The target was the sulfur carrier protein ThiS from Burkholderiales.

Target sequence: MSRNANLTTPAPARSATAAPTGDARRNIRFNGEAMQTAAPTLQALLDARGLDPTRQAFVCAVNGTFVPRTRWAGQVLAADDCVDIITPVVGG

Starting antibody Fv: VH: QVQLVQSGAEVKKPGASVKVSCKAFGYTSTDYMMHWVRQAPGQGLEWVGWIIFAVGIANYAQKFQGRVTMTRDTSISTAYMELSRLRSDDTAVYYCARKNPPDLTRFIWGQGTMVTVSS VL: DIQMTQSPSSVSASVGDRVTIACRASESISKNLNWYQQRPGKAPQLLIYAASSLESGVPSRFSGSGSGTDFTLTINSLQPEDFATYYCQQSLTFRLTFGGGTKLEIK

The two are predicted to dock like this:
Amino acid sequence: MSRNANLTTPAPARSATAAPTGDARRNIRFNGEAMQTAAPTLQALLDARGLDPTRQAFVCAVNGTFVPRTRWAGQVLAADDCVDIITPVVGG
Amino acid sequence: QVQLVQSGAEVKKPGASVKVSCKAFGYTSTDYMMHWVRQAPGQGLEWVGWIIFAVGIANYAQKFQGRVTMTRDTSISTAYMELSRLRSDDTAVYYCARKNPPDLTRFIWGQGTMVTVSS
Amino acid sequence: DIQMTQSPSSVSASVGDRVTIACRASESISKNLNWYQQRPGKAPQLLIYAASSLESGVPSRFSGSGSGTDFTLTINSLQPEDFATYYCQQSLTFRLTFGGGTKLEIK
């Protein structure tokens, strides 16, 4: 089974109607799967999903561009962004 | 402006390995992915993998998993791609390519390295 | 992975013709699409980035359009130097994928 569980399908989220600027729900891709998020930044998305690189190493790319950990808080997420969480495969 | 200069052409026998280098000149931020792309004679462009220059973490296309190794040396701004157990169908021009932030859409390409695998 | 389907695979045309080349992504890539020209024996050269932005030094007879899944490269008045192979390339994800190429031949 190569697909993540579809976690975006169930009951409608009540927060979709009250979000301030930057909290508006938007469609993104997360590791190739469509999802909706109100997270305004990459850091907020990772926090909401419980992803902590100190517990299990990973790196991030947004729209095919590497985003170093120091820039996660400043990486604004826009509609249709492609967020990839990549577990290391060290070459050589 | 960044320029990518690759090592010279290589001729190898089947079963050997080849290591291609790609040196960056100019602005040298390490916060980028160096991609490797190849093109067999008369064929299209095929992605081989990437390495994140700052941390040395790599990701490879499934076709090359187990035969390709990507490394880098940050002290000389150089990325490497090594392909082992060469076959005749590995004959191709191998390119390095990267984005150049703050431009997140354009790629800068190396000039290419011809690798010929023949008996 | 995002599959890029390019059509036609080849086209024959005359100097002065208008030629269009199509590229379709298997899922939306917004405007994250580049077009390259490759002349025989040369490295690919960027023509169009971000779907429709012309690279510096590229003649204005080249144009790109589209967003989402469907993209078009247009050459409005074909010149002798335009006989080459053209590739689309998505830049949305960390794994690059390319169209199969369109070979533009002189008629």

All structures and binding effects described here, however plausible, were computed rather than measured.

The first variant changed K to R at position 99 of VH (numbered sequentially along each chain). In CDR-H3, this lysine hydrogen-bonded to target T65 and the backbone of target N63. The variant ranked lower than the starting design, which remained the baseline. It could not be placed reliably on the target, perhaps because the bulkier guanidinium group fitted poorly in this version of the interface.

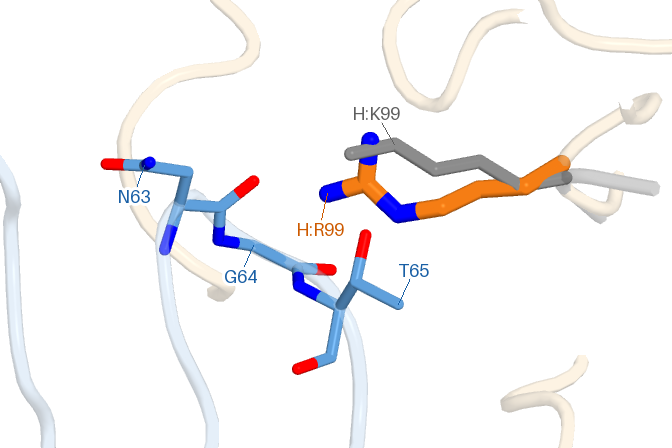
K to R at VH position 99, overlaid on the baseline pose, with the old side chain gray, the new one orange and target N63, G64 and T65 blue. Dashes in these pictures mark polar contacts in a single prediction; a bond that most other predictions lack is treated as absent in the text.

Next, K to M at VH position 99 was paired with T to Y at VL position 93, where the CDR-L3 threonine rested against target C82. The calculation disfavored the pair and gave no dependable pose. Methionine cannot make lysine's side-chain hydrogen bonds, but either mutation could have been responsible.

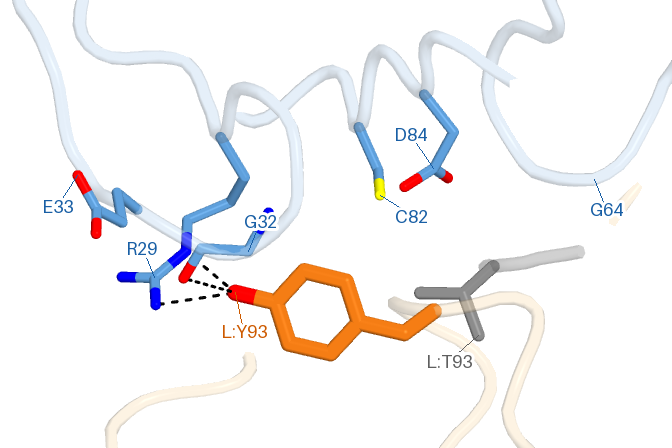
T to Y at VL position 93, with target R29, G32, E33, G64, C82 and D84.

Also in CDR-L3, F to T at VL position 94 replaced a ring that lay against target D84 and I86. This variant ranked far higher and became the baseline. The pose shifted: VL T94 met target G64, VH K99 gained a hydrogen bond to that glycine's backbone, and VH T69 lost contact with target G91. The smaller side chain probably let the antibody settle closer to the G64 loop.

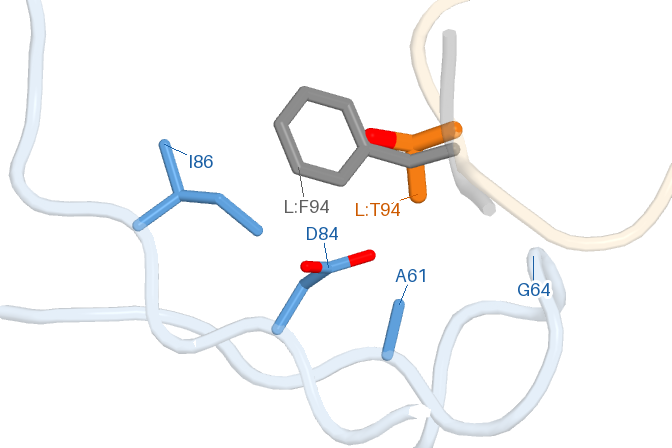
F to T at VL position 94, with target A61, G64, D84 and I86.

In CDR-H1, D to N at VH position 31 neutralized a residue that touched target F66 and P68 and formed a salt bridge with target R71. The mutation was strongly disfavored. Asparagine kept the packing, but the salt bridge disappeared, as did the bond from VH K99 to target G64. Because the two side chains are similar in size, charge was the likely difference.

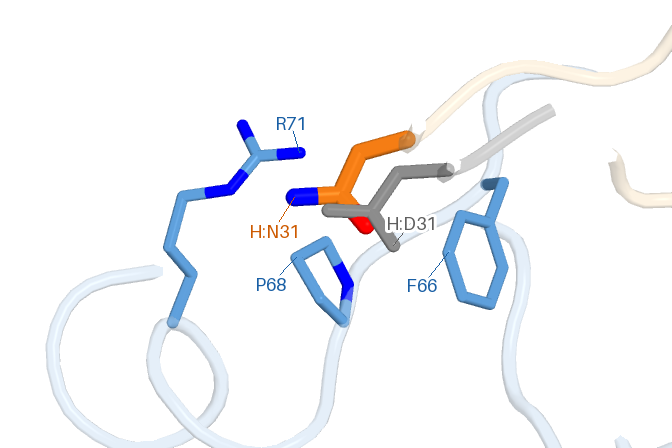
D to N at VH position 31, with target F66, P68 and R71.

The mutation I to T at VH position 57 shortened a CDR-H2 side chain that leaned on target P88. The ranking hardly moved, and isoleucine stayed. Threonine touched both V59 and P88 of the target, suggesting that a smaller branched residue could do much the same job.

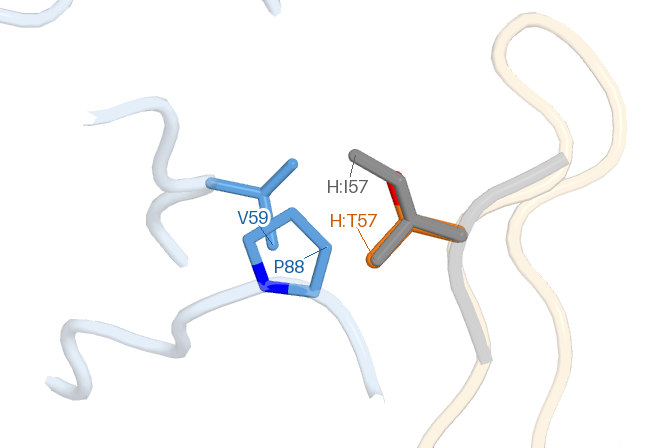
I to T at VH position 57, with target V59 and P88.

In CDR-L1, E to Q at VL position 27 altered the salt-bridge partner of target R29. The calculation had no clear preference, so the baseline stood. Glutamine only grazed the arginine. The bridge apparently added little, as is common when water competes for charged groups.

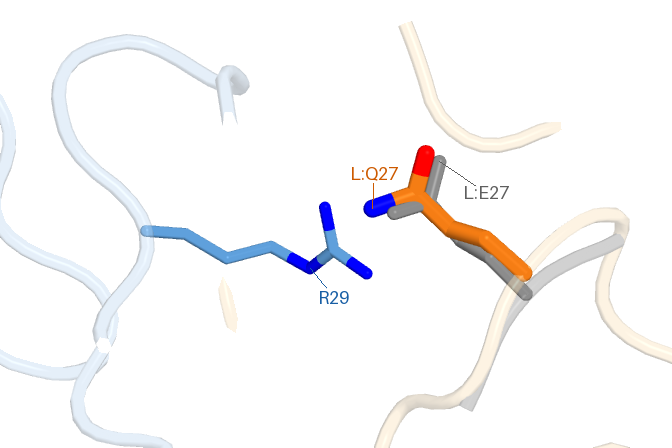
E to Q at VL position 27, with target R29.

Another variant changed K to Q at VH position 99, where lysine now bonded to target T65 and the backbones of target N63 and G64. It ranked far lower, and its placement was uncertain. Glutamine, shorter and uncharged, may have been unable to sustain that network.

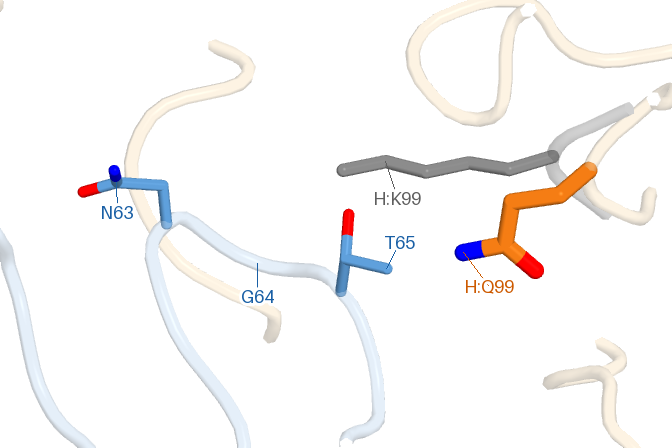
K to Q at VH position 99, overlaid on the baseline pose, with target N63, G64 and T65.

D to W at VH position 31 was then combined with L to N at VL position 92. The aspartate paired with target R71, while the leucine contacted target N63 and C82 and shared a backbone hydrogen bond with target G64. The calculation strongly disfavored this combination. In a shifted pose, tryptophan still met target F66 and P68 and asparagine kept the backbone bond, but the salt bridge, the leucine's packing and the bond from VH K99 to target N63 were gone. The lost charge plausibly contributed, although the two effects were not separated.

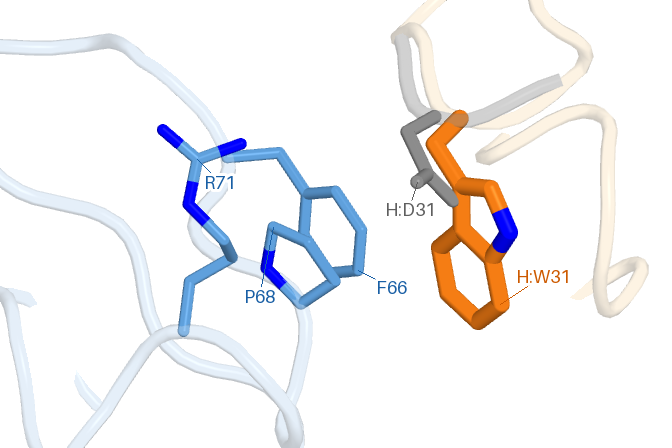
D to W at VH position 31, with target F66, P68 and R71.

Two CDR-H2 mutations came together, I to Y at VH position 52 and I to F at VH position 57. The first isoleucine sat against target V59 and F66, the second against target P88. The variant ranked far below the baseline. With no reliable pose, crowding by one or both rings was only a possible explanation.

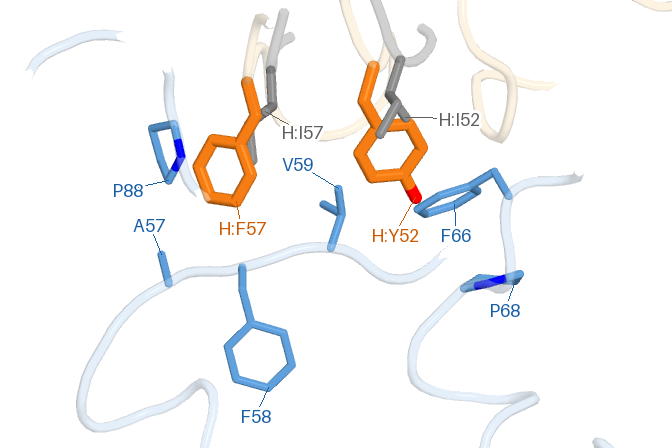
I to Y at VH position 52 and I to F at VH position 57, with target A57, F58, V59, F66, P68 and P88.

I to Y at VH position 52 was also tested alone, changing just the residue against target V59 and F66. It was heavily disfavored and yielded no trustworthy pose. This mutation was thus enough to account for the preceding result, probably because the hydrophobic space was too tight for tyrosine.

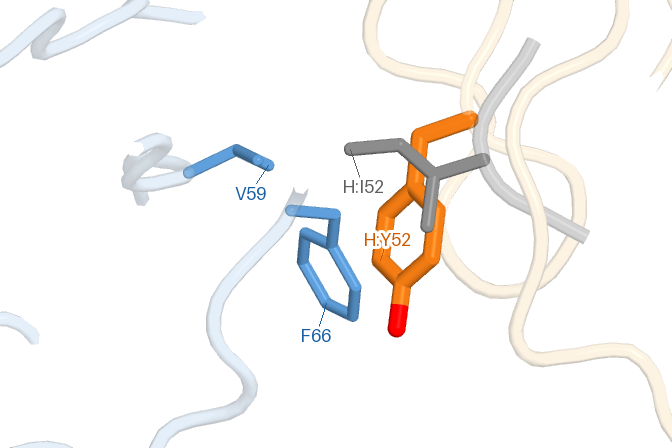
I to Y at VH position 52, with target V59 and F66.

I to Y at VH position 57 put the same ring in place of the isoleucine touching target P88. The calculation favored it, and it joined the baseline. Tyrosine spanned target A57, V59 and P88. As the pose adjusted, VH W50 reached target V59, and VH G56 formed backbone hydrogen bonds with target G91 and G92. This site seemed to have room for a ring that covered more nonpolar surface.

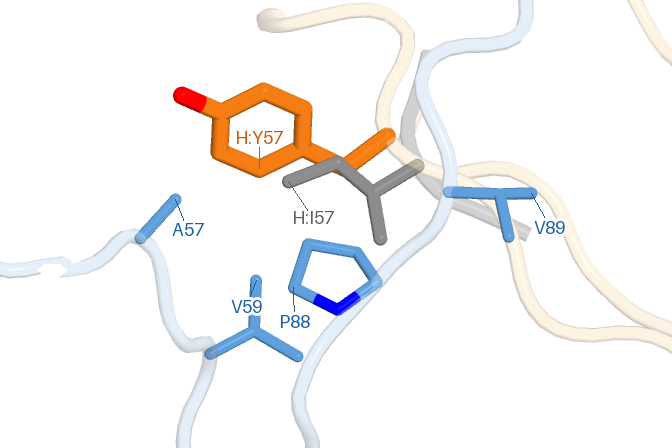
I to Y at VH position 57, with target A57, V59, P88 and V89.

The next variant carried D to F at position 31 and L to T at position 104, both in VH. In this baseline, the aspartate touched target F66 and P68 without its salt bridge, and the leucine only brushed target T65. The pair ranked lower. Phenylalanine kept the same neighbors, and threonine lightly touched target N63 and T65, so the contacts did not explain the decline.

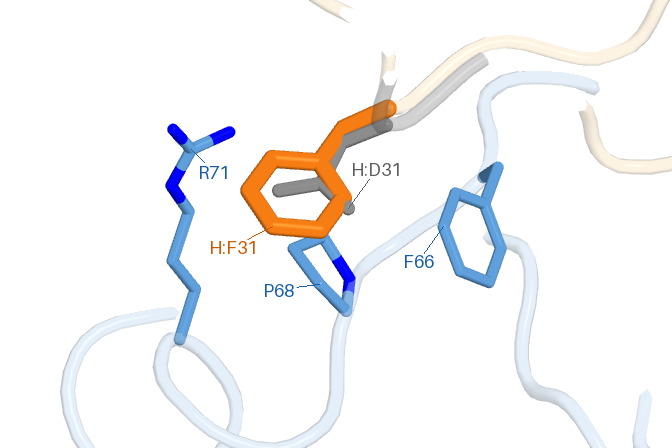
D to F at VH position 31, with target F66, P68 and R71.

K to R at VH position 99 was tried again on the current baseline, where lysine bonded to target N63, G64 and T65. This time it ranked about level, and lysine was retained. Arginine bonded to the target G64 backbone and lay against G64 and T65, while VH L104 gained packing with target T65. In the altered pose, added packing may have offset the lost hydrogen bonds.

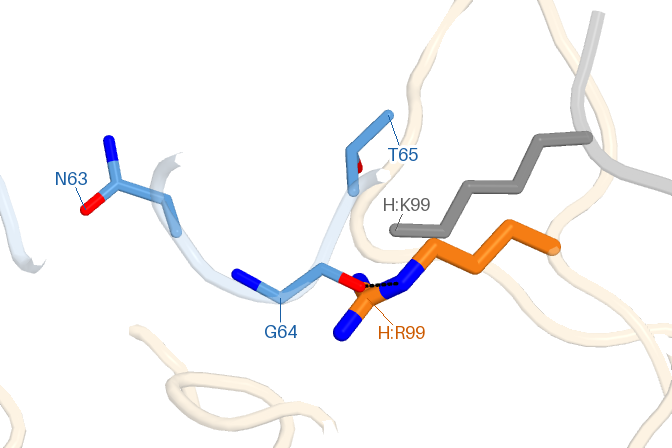
K to R at VH position 99, with target N63, G64 and T65.

In CDR-H1, Y to P at VH position 32 removed a ring in only glancing contact with target F66. The calculation disfavored the change. Proline made no lasting target contact, and VH D31 lost target P68, although VH L104 gained packing with target T65. Proline's constrained backbone may have distorted the loop.

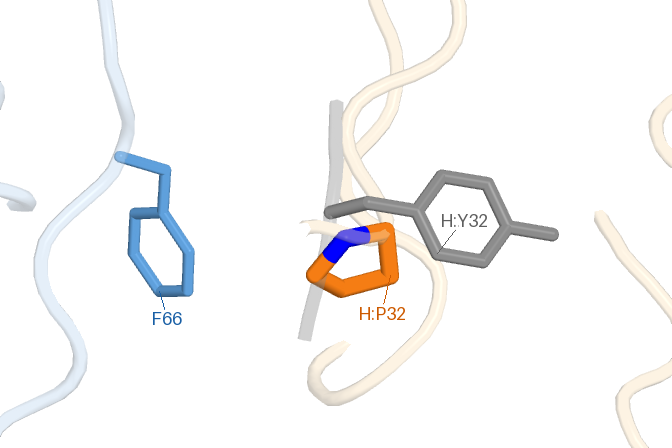
Y to P at VH position 32, with target F66.

N to R at VL position 32 lengthened a CDR-L1 residue that had no consistent contact with the target. The variant was neither favored nor disfavored and was not kept. Arginine reached target N63, but the cost of partly burying a charge may have cancelled any benefit.

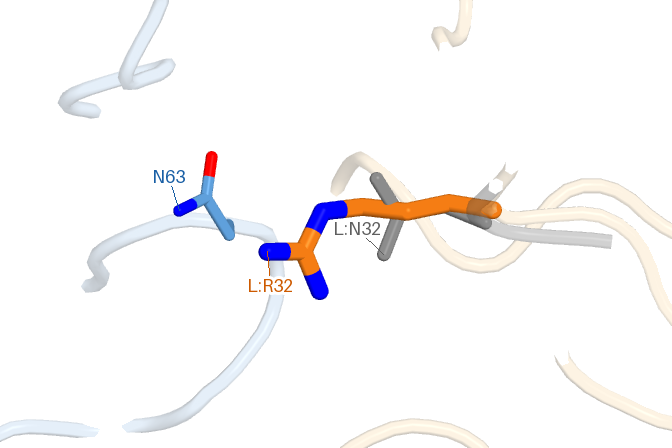
N to R at VL position 32, with target N63.

L to T at VL position 92 replaced the leucine that contacted target N63 and C82 and bonded through its backbone to target G64. The rank was essentially unchanged, and leucine stayed. Threonine lost the packing but preserved the backbone bond, suggesting that this side chain contributed little.

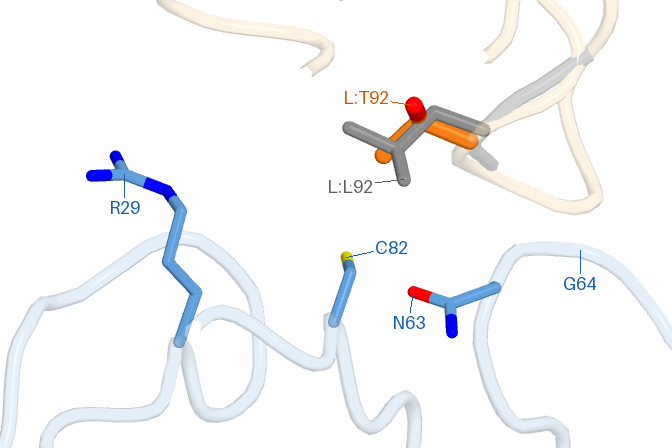
L to T at VL position 92, with target R29, N63, G64 and C82.

In VL, N to Y at position 32 was combined with S to H at position 91. The asparagine lacked a stable target contact, and the serine skimmed target N63 and G64. This variant ranked higher and became the baseline. Tyrosine packed against target N63 and hydrogen-bonded to it, whereas histidine remained peripheral. VH L104 gained packing with target T65, and VH K99 lost its bond to the target N63 backbone. The tyrosine contacts offered a plausible reason, but neither mutation was tested alone.

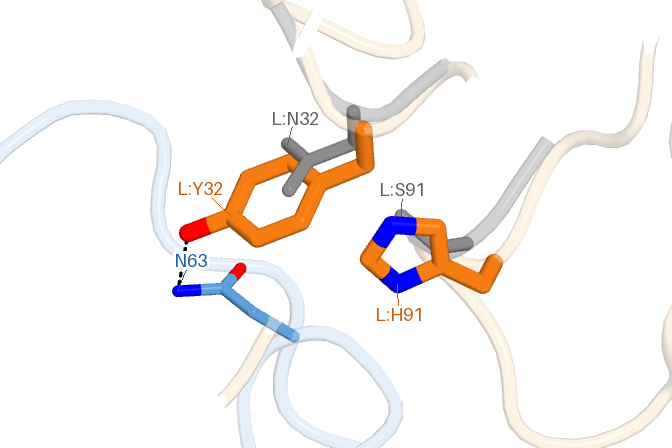
N to Y at VL position 32 and S to H at VL position 91, with target N63.

This design, carrying VH Y57 and VL Y32, H91 and T94, was the best overall. It ranked far higher than the start and had a confidently predicted interface.

Final sequence: VH: QVQLVQSGAEVKKPGASVKVSCKAFGYTSTDYMMHWVRQAPGQGLEWVGWIIFAVGYANYAQKFQGRVTMTRDTSISTAYMELSRLRSDDTAVYYCARKNPPDLTRFIWGQGTMVTVSS VL: DIQMTQSPSSVSASVGDRVTIACRASESISKYLNWYQQRPGKAPQLLIYAASSLESGVPSRFSGSGSGTDFTLTINSLQPEDFATYYCQQHLTTRLTFGGGTKLEIK

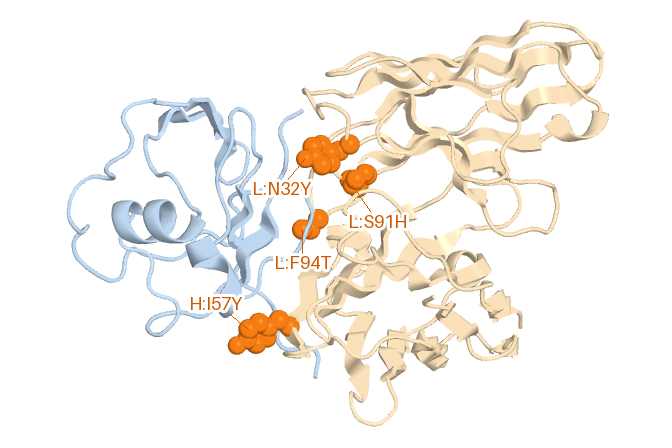
The final complex, with the target pale blue, the antibody pale orange and side chains that differ from the start as orange spheres.

Taken together, the predictions favored a binder that met the target's N63 to T65 loop with hydrogen bonds. These came from a long, positively charged residue at VH 99, the backbone of VL 92, and tyrosine at VL 32, introduced alongside VL H91. A small threonine at VL 94 suited the approach to this loop far better than phenylalanine.

On the target's nonpolar surface of V59, F66, I86 and P88, they favored compact isoleucine at VH 52 and broad tyrosine at VH 57, accompanied by VH M33 and W50. Backbone hydrogen bonds from VH G56, A58 and R72 held the target's tail, and aspartate was preferred at VH 31, near target R71. The charge at VL 27 and the side chain at VL 92 appeared less important. The changes to avoid, by these predictions, were neutral replacements at VH 31 or 99, tyrosine at VH 52 and proline at VH 32.